# Nanobody mutations at an octanoyltransferase interface

The starting design is a nanobody that lies against an Actinomycetes octanoyltransferase, mainly through its CDR3 loop.

Target: MITSVQIVSLLDRGLVDYTQVDTLQRSTHEAVLAGGEDTIIVSQFTPTWTAGRHTKPEDIPSTTIPVIRTDRAGSATWHGPGQVVVYPVVRLREPVDLVQWIRAVEASVIDTVREVWELPVHRVEGRAGVWLTEEGRRDRKICAIGLKVARGATLHGIALNVDIDPVHAFEGIIPCGLTDADVTSLSWEGVATTVHDAASELLPRMVERISPCLATTPASVSYTTRSPL

Starting nanobody: EVQLVESGGGLVQPGGSLRLSCAASGFTFSDFTMSWVRQAPGKGLEWIGEINTGGTTKYNPSLKSLVTISRDNSKNTLYLQMNSLRAEDTATYYCTAGIPTKRPGDSPAEYWGQGTTVTVSS

Structure prediction before any mutation:
């Protein structure tokens, strides 16, 4: 009848382990496929590299930080303190339109960053993520995007850089694959905010932008304060 | 209805060959870059290779001599030919479809099939 999107925010738990949240994401995907509520999972991870399915051997960092292979699209990326990670685990309207899904996820981040913090972010044709362009500078990515659709429901999502400590973020950075681009964050662009506040601004806009893509249009949003972790 | 359905898995003897198929429906097959990925039990994902919309293939260097990827756009079908199979080739094999990009690492999203299981055992 009336359906809702459930927000499962783990941000009040501080930094969480990537593999535990990945397990939660997988069980959530099965629940959504079985008719459960569309769910958005929000996390901030302990330092972790993930290697998406397009990761080349030379892209894997030489580091003591865990490197976890995953089935998301894209190459290697870093997660850690100061980055909010959002996984919309939702059932898509059939016939599934992968481009519409990608654009809705991109637009949710672009709308938030433009409207709340007045940064002129945009998409770059042929590249994943949300970017800033400035004359005389290399393009710089503020949000990584890597998605998967399986059996009509989605996995993975976005990683928005809020207040990443440059020392920690760059310590395992592999230059290959990123030689023509840089990474940035809200704080490096002069925006003072927190991961909690950034998530609070993003989530309503994400629900709005993804709603036309969903198999069932949500009538409400509910928040879960108890983590299944 | 969008679907990617892998078939052709099963039990095969070491040294044998197997051809997997992935039937696609519900989207314009010819507009997508198609890929094969596998996952051995208890192991991580391993990329096998891809074939772009123009028919150009790229392979995992460690598998290049053992596999051949092809597509038949008239049948909306992706193929994986595997030769000289070994026990370590035991895995679930997945078909994926993604929007073409200049570089594979720039792909923002992909469809995945449910997989077909290949067991290499004597």

Numbering is sequential along each chain, without an antibody scheme. Binder P108, E110 and W112 pair backbones with the target strand carrying L147 and V149. Binder A109 rests against hydrophobic target L98 and I102, while binder E110 forms a salt bridge with target R53. All structures and outcomes here are computed, not measured.

## Trial 1: R103H+G105L

Binder R103 forms a salt bridge with target D180 but lies near the target's positive R127. Binder G105 grazes target H54, G74 and S75. If R103H+G105L is introduced, binding is predicted to weaken.

Neither replacement makes a steady contact, and binder P104 loses target H54. Leucine may hinder a turn that glycine allows.

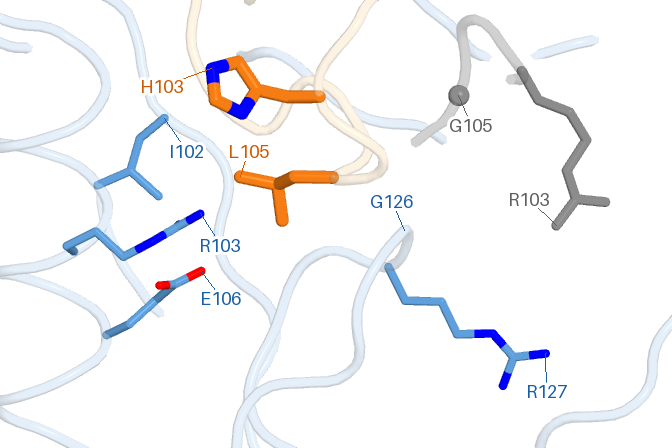
G105L and R103H near target G126 and R127, with the old binder overlaid on the new pose (old side chains gray, new orange, target blue). These views use one predicted model apiece and draw its polar contacts as dashes; only those that persist from model to model count as bonds in the text.

## Trial 2: R103D+Y111S

Binder R103 lies near target D180 and R127. Binder Y111 packs against target V96, L98 and V149 and hydrogen-bonds to V96's backbone. The variant's predicted affinity is higher than the starting design's, and both mutations carry forward.

The replacements touch little, but binder Q3 takes over the hydrogen bond and binder I99 reaches target L98. This rearrangement, or relief of charge repulsion, may explain the gain.

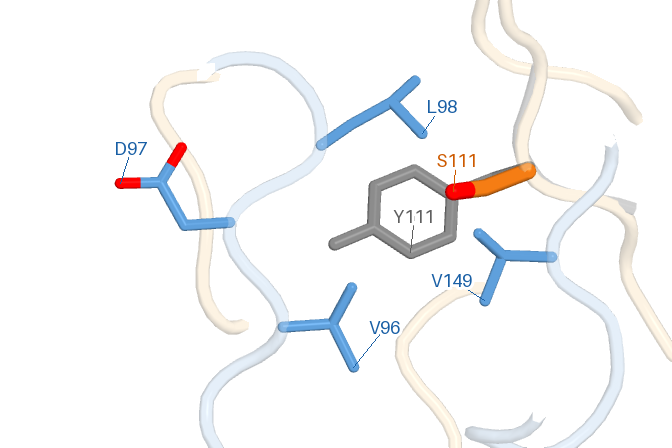
Y111S beside target V96, L98 and V149.

## Trial 3: S35W+E110D

Binder S35 hydrogen-bonds to target R53, which also pairs with binder E110. S35W+E110D seems to diminish predicted affinity greatly.

No reliable pose emerges. Tryptophan might crowd the arginine, and aspartate has less reach than glutamate.

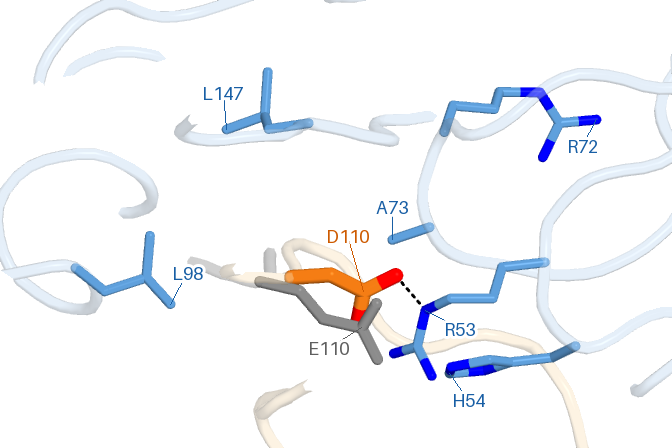
E110D with target R53, H54 and A73.

## Trial 4: P108Y+E110Q

Binder P108 rests against target I102 and A128, and binder E110 against target R53 and A73. With P108Y+E110Q, binding is expected to weaken sharply.

The binder cannot be placed with confidence. Tyrosine may be too bulky, and neutral glutamine cannot form a salt bridge.

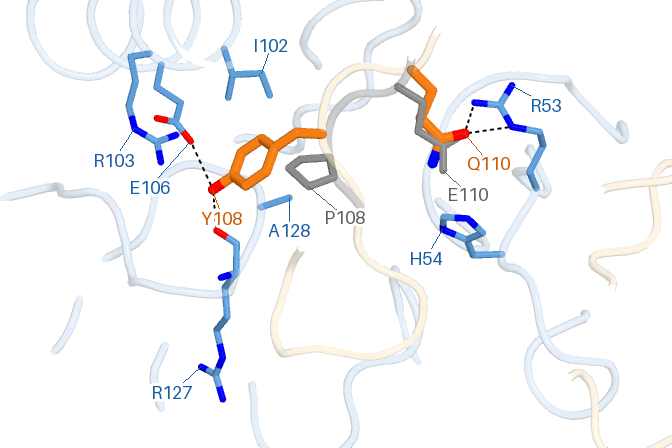
P108Y and E110Q with target R53, I102 and A128.

## Trial 5: T96V+E110L

Binder T96 brushes target R53, whose charge binder E110 balances. This variant's computed affinity is far below that of the best design so far.

The pose is again uncertain. Two hydrophobic replacements plausibly leave the arginine short of polar partners.

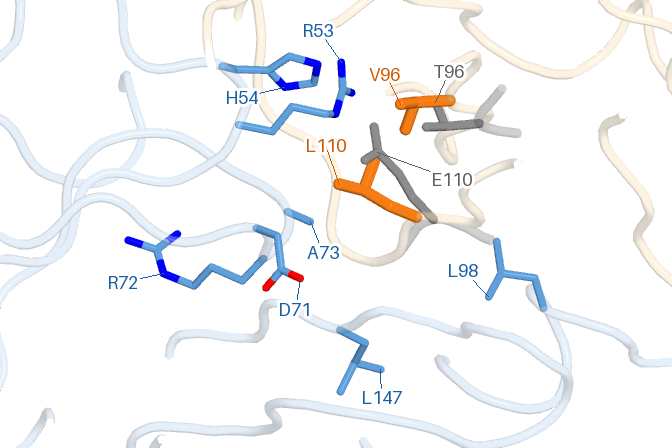
E110L and T96V with target R53, H54 and D71.

## Trial 6: G26S+E50F

Binder G26 lightly touches target P95 and V96, and binder E50 grazes target H54. G26S+E50F seems to leave predicted affinity about intact, and is not kept.

Binder S26 only brushes target P95, and binder F50 has no steady partner. Both positions appear peripheral.

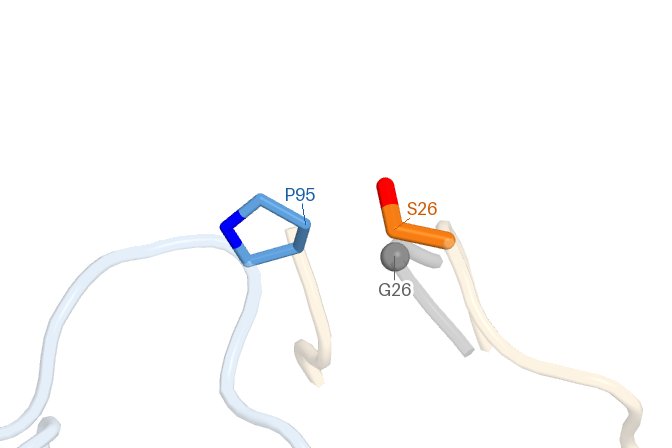
G26S beside target P95.

## Trial 7: S107I+P108L

Binder S107 skims target A73 and G74. Binder P108 contacts target I102 and A128 and pairs backbones with target L147. If S107I+P108L is introduced, modelled binding weakens greatly.

Binder I107 gains packing against target H54 and A73, but binder L108 loses the backbone bond. Its bulk may push the loop off the strand.

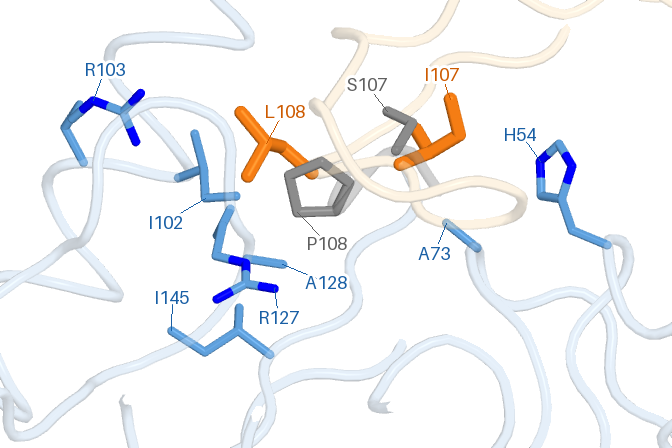
P108L and S107I among target H54, A73, I102 and A128.

## Trial 8: T33V+P108A

Binder T33, in CDR1, has no steady contact, while binder P108 sits against target I102 and A128. Predicted affinity is higher than for the best design so far, and both mutations carry forward.

Binder V33 makes no steady contact either. Binder A108 packs less but keeps the bond to target L147. A small side chain may ease backbone pairing, though neither mutation is tested alone.

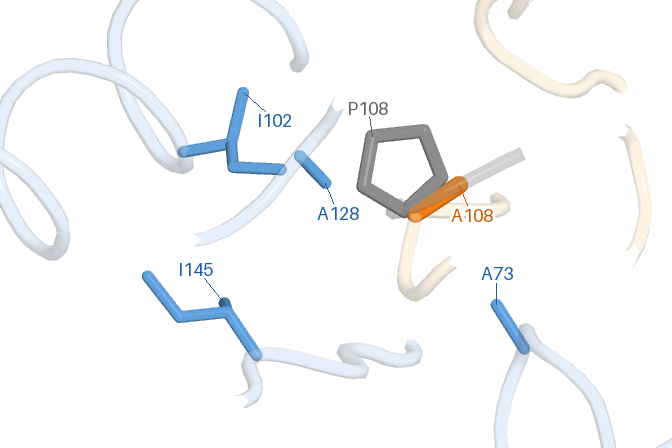
P108A near target I102, A128 and I145.

## Trial 9: S107V+E110D

Binder S107 grazes target G74, while the side chain of binder E110 engages target R53, H54 and A73. S107V+E110D appears to cut computed affinity sharply.

Binder V107 packs against target H54 and A73. Binder D110 loses both but keeps its salt bridge, and binder A108 loses its backbone bond. The shorter acid may pull the loop out of position.

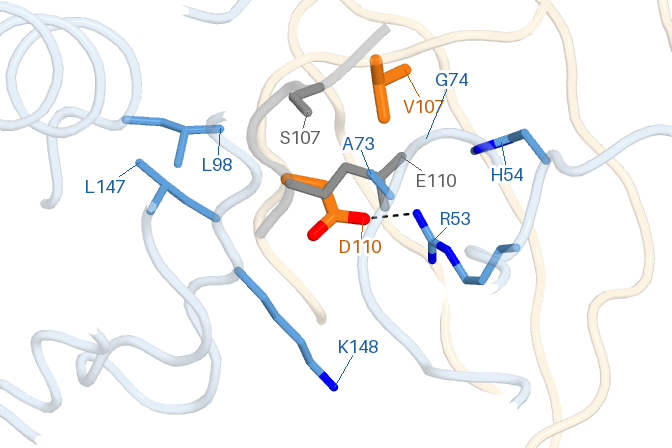
E110D and S107V with target R53, H54 and A73.

## Trial 10: K102F+E110D

Binder K102 pairs backbones with target G126, and binder E110 bridges to target R53. With K102F+E110D, binding is predicted to become much weaker.

Both interactions survive, although binder Q3 loses target V96. The contacts do not explain so large a drop.

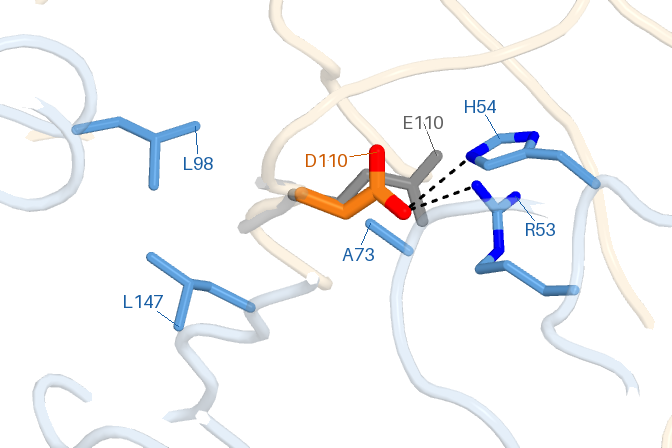
E110D beside target R53, H54 and L147.

## Trial 11: K102W+S111Y

Binder K102 lies against target G126, and binder S111 skims target L98 and V149. Modelled affinity is far lower than for the best design so far.

Binder Y111 regains its original contacts, but binder Q3 loses target V96 and binder W102 loses the bond to target G126. These losses may outweigh the restored packing.

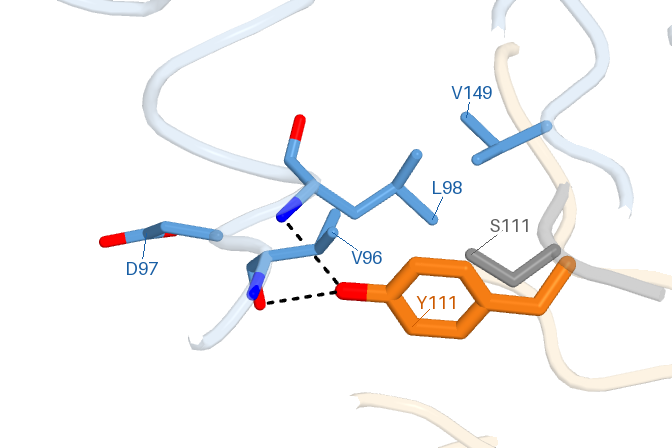
S111Y beside target V96, L98 and V149.

## Trial 12: I99P+K102Y

Binder I99 rests on target L98 and V99, and binder K102 on target G126. I99P+K102Y is predicted to diminish affinity greatly.

Binder P99 contacts target V99 and I102, binder Y102 has no steady partner, and binder E110 loses its bond to target L147. Proline's rigid backbone or the aromatic ring may reshape CDR3.

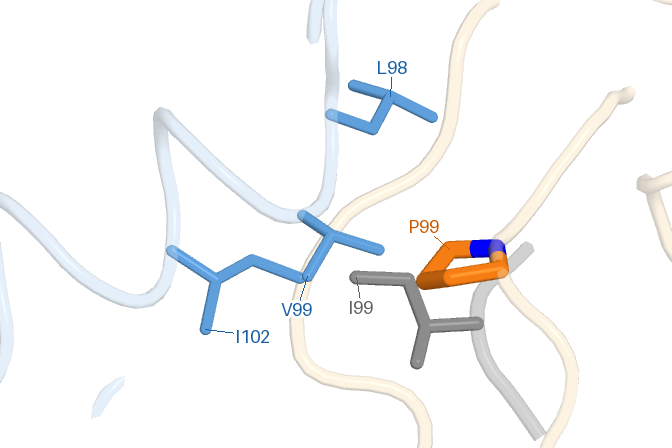
I99P with target L98, V99 and I102.

## Trial 13: G98S+S107V

Binder G98 has no steady contact, and binder S107 only brushes target G74. If G98S+S107V is introduced, predicted binding improves, and both mutations carry forward.

Binder S98 grazes target L98. Binder V107 packs against target H54 and A73 and pairs backbones with target G74. Valine favors extended backbones and may brace this segment, though serine could contribute. Valine's presence here suggests that E110D was the liability in trial 9.

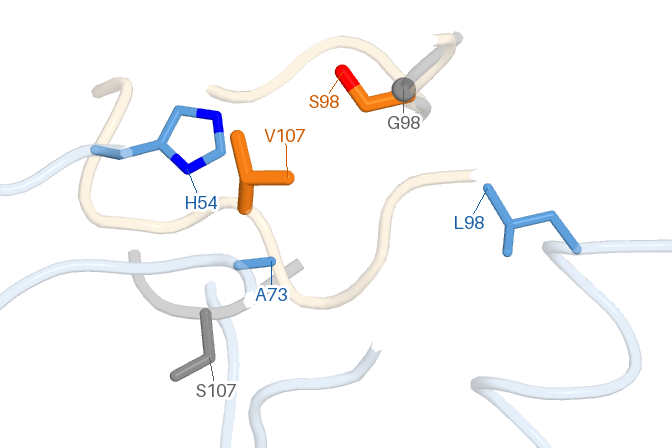
S107V and G98S near target H54, A73 and L98, with the old binder overlaid on the new pose.

## Trial 14: T101L+G105H

Binder T101 skims target G126, and binder G105 lies lightly against target H54, G74 and S75. The variant's expected affinity is much lower than that of the best design so far.

Binder L101 packs against target G126, and binder H105 reaches target H54 and K56. However, binder D106 loses its backbone pairing with target A128. As in trial 1, the loop may need glycine's flexibility.

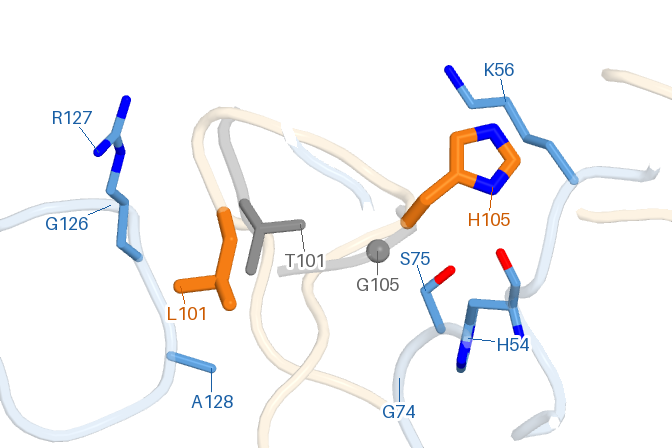
G105H and T101L with target H54, K56 and G126.

## Trial 15: V107S+E110D

Binder V107 packs against target H54 and A73, and binder E110 against target R53 and H54. V107S+E110D seems to reduce predicted affinity.

The salt bridge and backbone bonds persist, but binder S107 loses target A73 and binder V37 loses target R53. The smaller pair may fit this region less snugly.

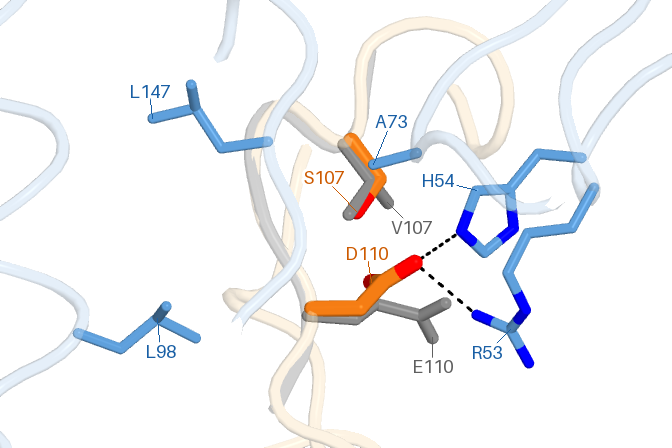
E110D and V107S near target R53, H54 and A73.

## Trial 16: K102Y+D106Y

Binder K102 now only grazes target G126. Binder D106 rests on target R127 and pairs backbones with target A128. With K102Y+D106Y, binding is expected to weaken.

Binder Y102 makes no steady contact, while binder Y106 keeps the backbone bond and adds packing against target G126. Losing an acid beside the arginine may cost more than the ring supplies.

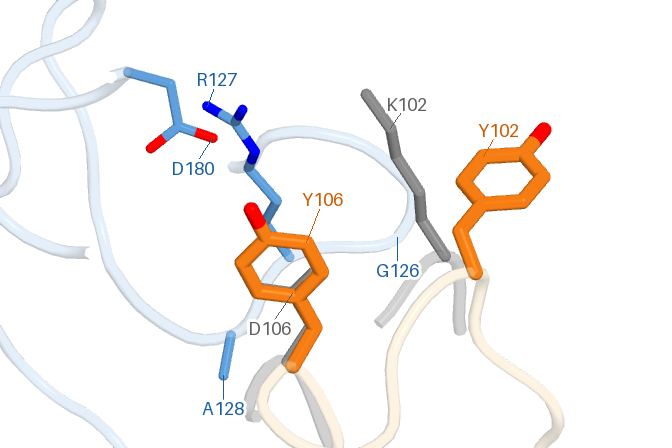
D106Y and K102Y with target G126, R127 and A128.

## The resulting design

The best design overall carries T33V+G98S+R103D+S107V+P108A+Y111S. Its predicted binding is far better than the starting design's, and its interface is confidently modelled.

Final nanobody: EVQLVESGGGLVQPGGSLRLSCAASGFTFSDFVMSWVRQAPGKGLEWIGEINTGGTTKYNPSLKSLVTISRDNSKNTLYLQMNSLRAEDTATYYCTASIPTKDPGDVAAESWGQGTTVTVSS

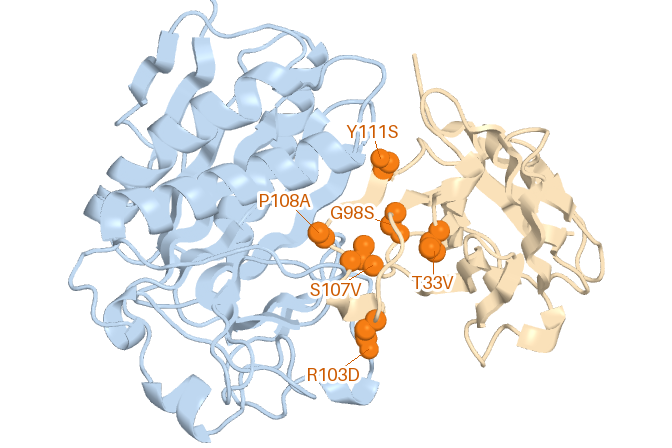
The whole final complex, with the target pale blue, the binder pale orange and mutated side chains as orange spheres.

## What this target wants

The predictions favor a binder whose residues 106–112 pair backbones with target A128, G74, L147 and V149. Compact side chains suit the middle of this stretch, with binder V107 against target H54 and A73, and binder A108 and A109 against target I102. Binder E110 supplies both charge and reach for target R53. Binder W112, untested like A109, covers target R53, D71 and K148.

Nearby, the predictions favor a small side chain at binder 111, with binder Q3 contacting target V96. They also favor acids near the target's positive residues: binder D103 ends up bridging to target K56, and binder D106 lies against target R127.

Because mutations come in pairs, individual preferences remain inferences. Still, the predictions consistently disfavor variants that replace binder E110, even with aspartate, or that put bulky side chains at binder 105 or 108 or aromatic rings at binder 102.